Scientist: The target is a MafI family immunity protein from Bacteroidota: MKTLVNALLRLIEIAKILGLDDRDLENAKEFLMHNEFGLCFDTIITQMYEYDIEIDNDFYESISKIGERMNLKQESYSFMKELIRDESNVPKPVKDELARIIAGLIE

The starting design is an antibody Fv: VH: QVQLVQSGAEVKKPGASVKVSCKASGYTFTSHDMHWVRQAPGQGLEWMGYINPNNGDTNYHQNFKDRVTMTRDTSISTAYMELSRLRSDDTAVYYCARNLYGSKRFYNLDPWGQGTTVTVSS VL: DIVMSQSPSSLSASVGDRVTITCKSSQSYSGSPLLSNLVAWYQQKPGKSPKLLIYWASYRQSGVPDRFSGSGSGTDFTLTISSLQPEDFATYYCQQLALPLTFGQGTKLEIK

The predicted pose of the binder on its target:
Amino acid sequence: MKTLVNALLRLIEIAKILGLDDRDLENAKEFLMHNEFGLCFDTIITQMYEYDIEIDNDFYESISKIGERMNLKQESYSFMKELIRDESNVPKPVKDELARIIAGLIE
Amino acid sequence: QVQLVQSGAEVKKPGASVKVSCKASGYTFTSHDMHWVRQAPGQGLEWMGYINPNNGDTNYHQNFKDRVTMTRDTSISTAYMELSRLRSDDTAVYYCARNLYGSKRFYNLDPWGQGTTVTVSS
Amino acid sequence: DIVMSQSPSSLSASVGDRVTITCKSSQSYSGSPLLSNLVAWYQQKPGKSPKLLIYWASYRQSGVPDRFSGSGSGTDFTLTISSLQPEDFATYYCQQLALPLTFGQGTKLEIK
């Protein structure tokens, strides 16, 4: 569970960089501090959808792997496919950080 | 292929205003914040602010907040920066620059316009 | 405002030299390890607009030669040109990425 807490803290940092509002970030942190891991993750991805934050297929695949490690149903995050754009502006550093998060979760 | 083309050089007297245009091409204009940065002769770069061209929201540096107005016309993919109450120390090259990663909080600027020289002299 | 202090302010070097330019920020962006690398580097040739070289401290922009590299985190950042070429004669600026955006005062690189 330390590994999942660290992963979600890093995902919150990524969400801040991608432009999520500080209110949503604080809500996600509040859920995490009370061990509501599913609600923390859900807050991040639903607010990305609400704000139409563009992603690419690699980003979605990474989110999907995190959701799988949390034993979430695919329906809980598959709506994020609607954010995939052909000319996505997801910076390489963000995708590299997600890869590191996923690698840490495998242990 | 992404280009930002700015309006031509301007000579102004103190107290006047200047409005610089920046026409964008090769990308979806409304999806990327547009920044304005100036450079006085022989000096470094000074950030002035940005506009979100989708909704018109602006963020101005405190030093320019009273005198700068940033606008856009989405029908012609053009951003504008107007600086009023010009002083001689406003003499500079004014650049528009695209936020590389749209409206995300990655404020890497690429590309930049060619610059517009504004000279303020009495 | 975060102050970005570059050194040196000017530098003379020969073609083939290894050149290092440093940039120090007055504070780290937030307290987060991930966000401590939010620095970019720009090249500006005389009479031209700046060009982005490096972003997020160490990521090279597309089309930038691999002799350019960046490193650092927190408050201390470096730009390195591993083998100086004649076309690298320019002024180099670092930039921190928190609002309000601030730039270093520049390093003018001259060829001996």

How does it sit?

Colleague: All structures and binding outcomes here are computed, not measured. Numbering runs sequentially along each chain. The third heavy-chain loop lies against target I17, L18, G19, P91 and V94. The first light-chain loop meets target E13, I17 and E97, while the second gathers around target P93.

Scientist: Take light-chain L to Y at position 34 with W to M at position 56. Keep or toss, binding-wise?

Colleague: Light-chain L34 rests against target E13, I17 and E97, and W56 against target I17, P93 and V94. Toss; predicted binding worsens sharply. No reliable pose emerges, so the two substitutions' effects can't be separated.

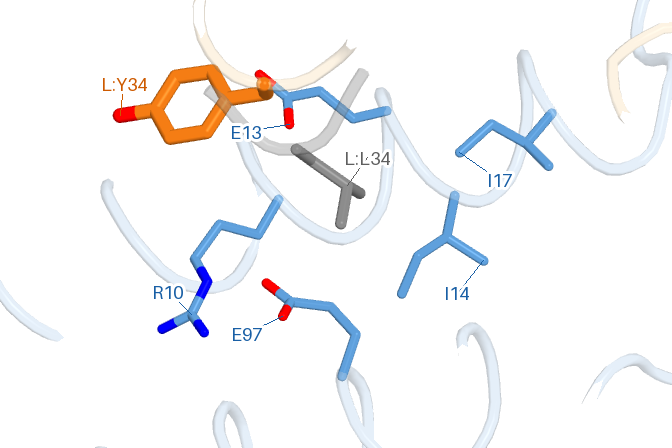
Light-chain L to Y at position 34 is overlaid on the earlier pose, old side chain gray and new orange, with target residues including E13, I17 and E97 in blue. Dashes in these pictures mark polar contacts in a single prediction; a bond that most other predictions lack is treated as absent in the text.

Scientist: How does light-chain Y to G at position 55, plus Y to F at position 59, compare with the running best?

Colleague: Both tyrosines touch target P93, and light-chain Y59 also meets target K92 and hydrogen-bonds to D96. The variant is predicted to bind far more weakly, with no dependable placement. Losing either the ring at 55 or the hydroxyl at 59 could be responsible.

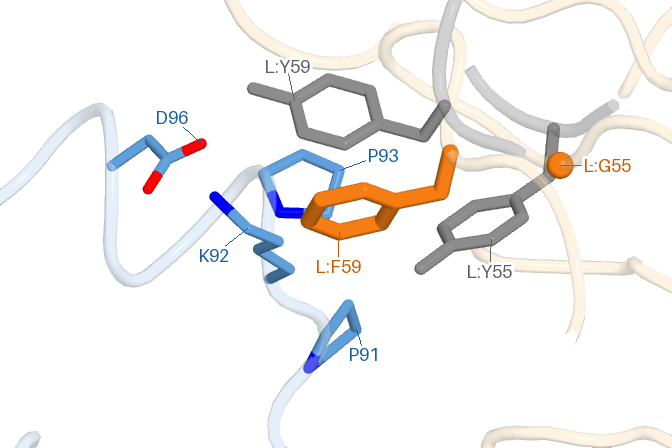
Light-chain Y to G at position 55 and Y to F at position 59 are overlaid near target K92, P93 and D96.

Scientist: What happens with just light-chain Y to T at position 59?

Colleague: That replaces the ring lying against target K92, P93 and D96. Predicted binding gets much weaker. The pose is uncertain, but threonine may be too short to cover that surface.

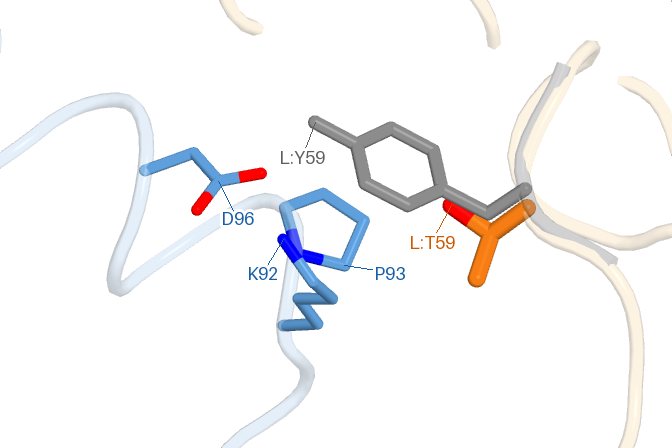
Light-chain Y to T at position 59 is overlaid near target K92, P93 and D96.

Scientist: Keep or toss light-chain S to N at position 32 with L to Y at position 34?

Colleague: Light-chain S32 hydrogen-bonds to target E13, which the leucine also touches. Toss; expected binding falls steeply, leaving no trustworthy contacts. Tyrosine at 34 is again a suspect, though this pair doesn't isolate it.

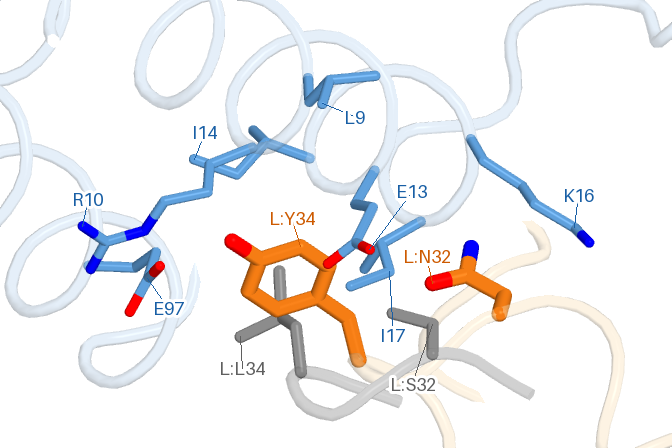
Light-chain S to N at position 32 and L to Y at position 34 are overlaid near target E13, K16 and I17.

Scientist: Describe the variant with heavy-chain Y to S at position 101 and light-chain S to A at position 32.

Colleague: Heavy-chain Y101 leans on target P91, and light-chain S32 bonds to target E13. Modelled binding is far weaker than for the running best, and the pose is unresolved. A ring and a hydrogen-bonding group disappear together, so either might matter.

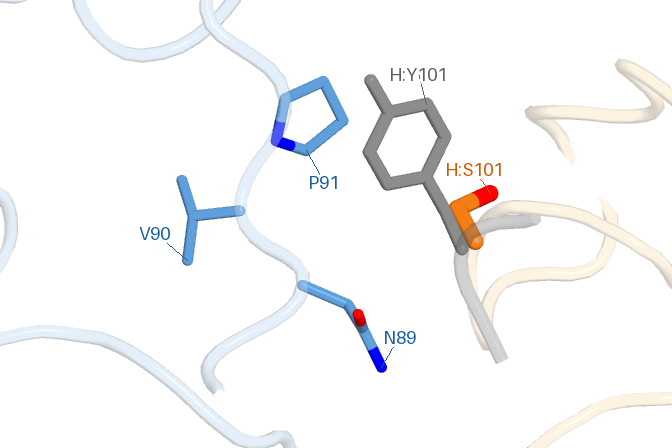
Heavy-chain Y to S at position 101 is overlaid near target N89, V90 and P91.

Scientist: What if we go with light-chain L to R at position 34?

Colleague: The leucine sits among target E13, I17 and E97. Predicted binding gets much weaker, with no settled pose. Despite the nearby glutamates, this spot seems to prefer a compact hydrophobic side chain to a long, charged one.

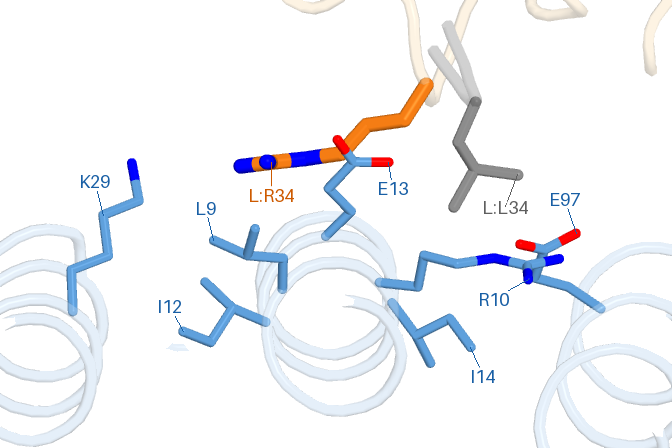
Light-chain L to R at position 34 is overlaid near target R10, E13 and E97.

Scientist: Heavy-chain Y to G at position 101: keep or toss?

Colleague: The tyrosine covers target P91. Toss; computed binding worsens greatly, and no clear arrangement remains. Aromatic rings stack well on proline, so the missing ring is a plausible cause, though glycine may also loosen the loop.

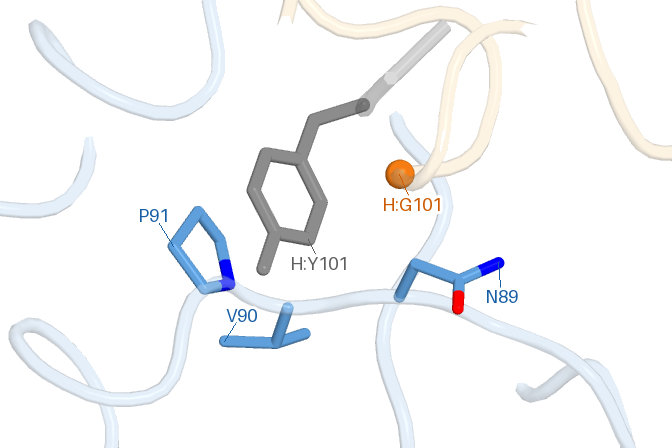
Heavy-chain Y to G at position 101 is shown with target N89, V90 and P91.

Scientist: How does light-chain Y to K at position 59 compare?

Colleague: The tyrosine contacts target K92, P93 and D96. This variant is expected to bind far more weakly than the running best, which is still the starting design. Its placement is doubtful. Lysine could in principle pair with target D96, but it lacks the flat face that probably suits P93.

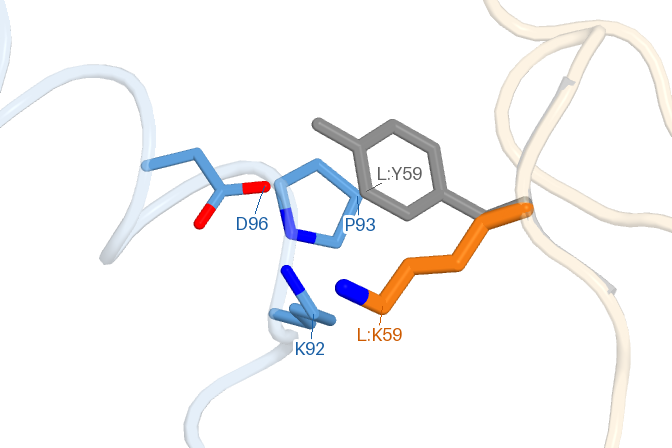
Light-chain Y to K at position 59 is overlaid near target K92, P93 and D96.

Scientist: What happens to binding with light-chain S to E at position 32?

Colleague: The serine touches and hydrogen-bonds to target E13. Predicted binding improves, making this the running best. Light-chain E32 still touches target E13 and forms a salt bridge with K16, which may outweigh having two acids close together. Nearby, light-chain P33 now meets target R10, and light-chain L34 gains a backbone hydrogen bond to target E13.

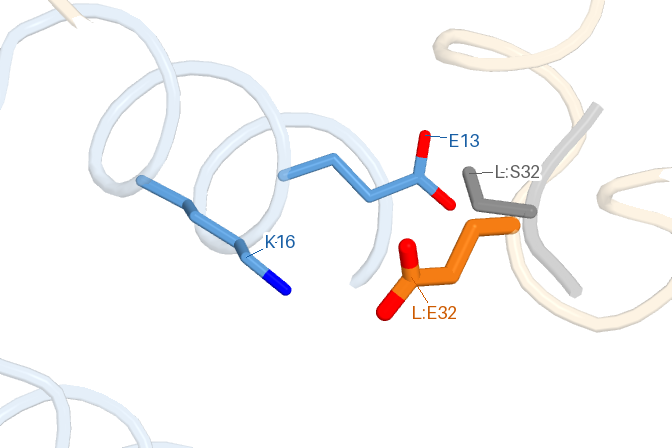
Light-chain S to E at position 32 is shown with target E13 and K16.

Scientist: Carrying that forward, do we keep or toss heavy-chain R to Y at position 105 with light-chain Y to W at position 59?

Colleague: Heavy-chain R105 touches target K16 and I17, hydrogen-bonds to the backbones of I17 and L20, and pairs with D22. Light-chain Y59 still meets target K92, P93 and D96. Toss; modelled binding is far worse, without a credible pose. The arginine's lost polar contacts or tryptophan's bulk could each explain it.

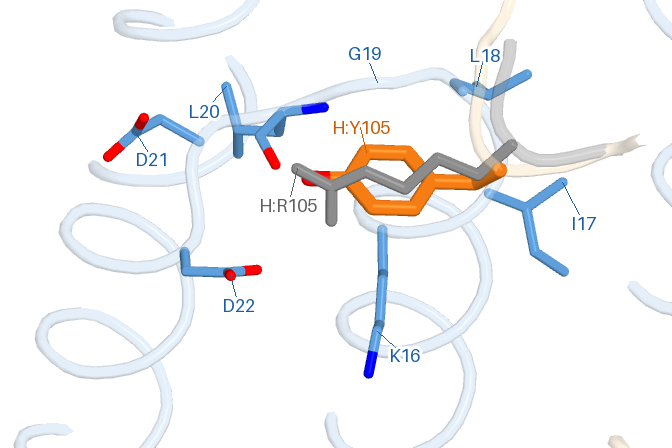
Heavy-chain R to Y at position 105 is overlaid near target I17, L20 and D22.

Scientist: Describe light-chain L to Q at position 34 together with Y to H at position 59.

Colleague: The leucine now nestles among target E13, I14, I17 and E97, and the tyrosine lies over target K92, P93 and D96. The variant is predicted to bind much more weakly than the running best. Its contacts are unclear, but both substitutions reduce hydrophobic surface, which may be the cost.

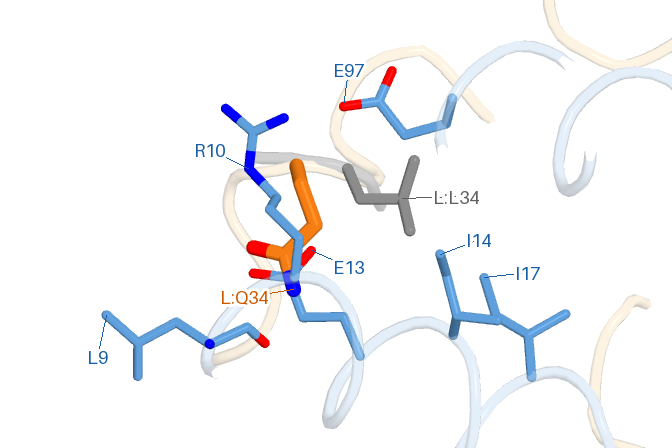
Light-chain L to Q at position 34 is overlaid near target E13, I14, I17 and E97.

Scientist: What happens if we choose light-chain N to K at position 37?

Colleague: The asparagine has no consistent contact with the target. Predicted binding improves greatly, so light-chain K37 joins E32 in the running best. The lysine only grazes target E97. Elsewhere, light-chain L34 reaches target R10, and heavy-chain R105 trades its packing against target K16 for G19. Attraction to target E97 may help, but these contacts don't explain so large a gain.

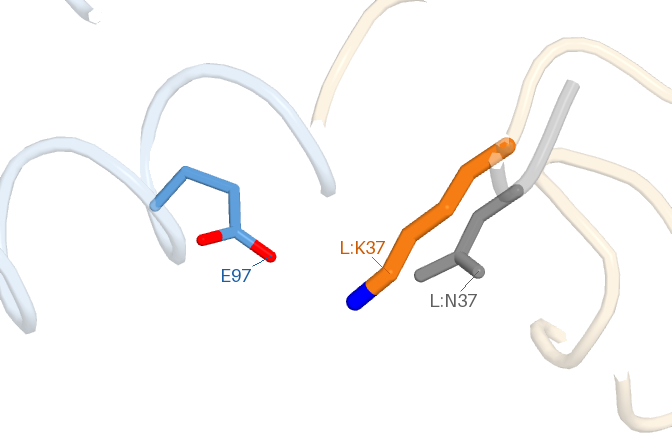
Light-chain N to K at position 37 is shown with target E97.

Scientist: Heavy-chain Y to W at position 101 with light-chain Y to E at position 55: keep or toss?

Colleague: Heavy-chain Y101 currently touches target N89 and P91, while light-chain Y55, in the framework, touches target P93. Keep; computed binding improves, and both enter the running best. The tryptophan spreads across target V90, P91 and K92, and the glutamate retains P93. Light-chain Y29 picks up target K16, light-chain E32 forms a salt bridge with target R10, and light-chain Y59 lets go of target D96. The broader ring may help, but neither substitution can take sole credit.

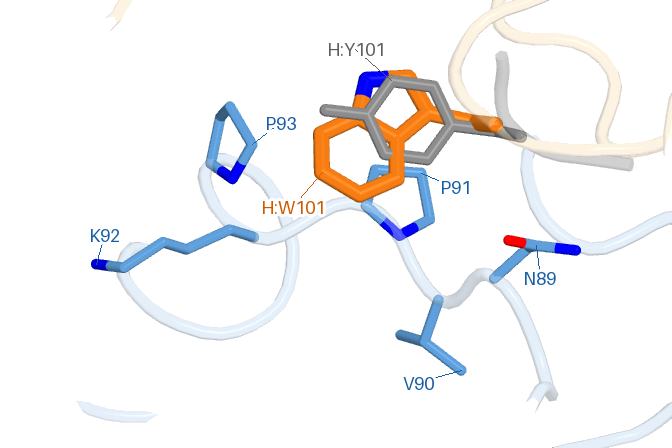
Heavy-chain Y to W at position 101 is shown with target V90, P91 and K92.

Scientist: How does light-chain L to Y at position 34, by itself, compare with that running best?

Colleague: The leucine sits against target R10, E13, I14 and E97. Predicted binding is far weaker. Tyrosine keeps target R10 and E13 and reaches I101, but loses I14 and E97. Light-chain Y59 regains its bond to target D96, yet three links go: heavy-chain R105 to target L20, light-chain Y29 to target K16, and light-chain E32 to target R10. The ring probably fits poorly in leucine's space and shifts the interface.

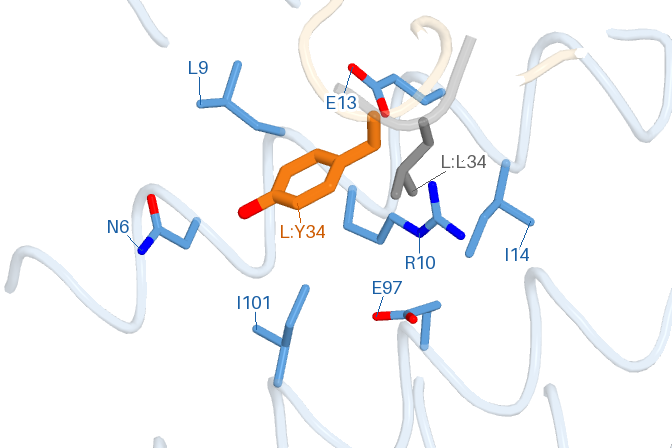
Light-chain L to Y at position 34 is shown with target R10, E13, I14, E97 and I101.

Scientist: Which design is best overall?

Colleague: The one combining heavy-chain W101 with light-chain E32, K37 and E55. It has a confidently modelled interface and is predicted to bind far better than the start: VH: QVQLVQSGAEVKKPGASVKVSCKASGYTFTSHDMHWVRQAPGQGLEWMGYINPNNGDTNYHQNFKDRVTMTRDTSISTAYMELSRLRSDDTAVYYCARNLWGSKRFYNLDPWGQGTTVTVSS VL: DIVMSQSPSSLSASVGDRVTITCKSSQSYSGEPLLSKLVAWYQQKPGKSPKLLIEWASYRQSGVPDRFSGSGSGTDFTLTISSLQPEDFATYYCQQLALPLTFGQGTKLEIK

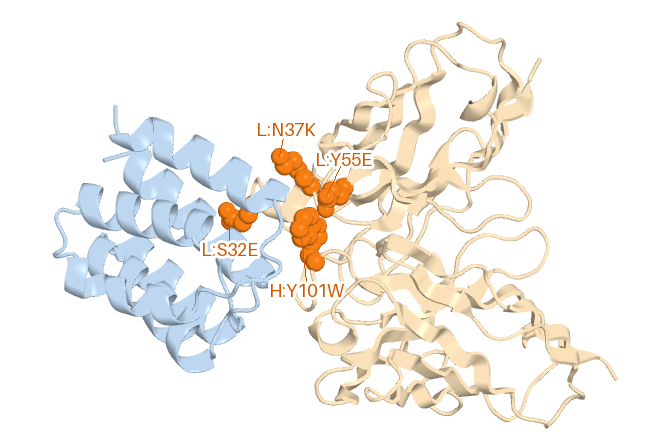
The whole final complex shows the target in pale blue and the binder in pale orange, with side chains that differ from the start as orange spheres.

Scientist: So what does this target want from a binder?

Colleague: The predictions favor aromatic cover for the target's prolines: a large ring at heavy-chain 101 over P91, and tyrosine at light-chain 59 over P93, where the bond to target D96 appears dispensable. They also favor leucine at light-chain 34, against target E13, I14 and E97. Heavy-chain K104, R105 and F106 and light-chain L35 and W56 supply much of the remaining contact, though none is varied alone.

Around that core, they favor glutamate at light-chain 32, which ends up paired with target R10 and K29, and lysine at light-chain 37, near target E97. Glutamate is accepted at light-chain 55, at least alongside heavy-chain W101. They argue against tyrosine or arginine at light-chain 34, threonine or lysine at light-chain 59, and stripping the ring from heavy-chain 101.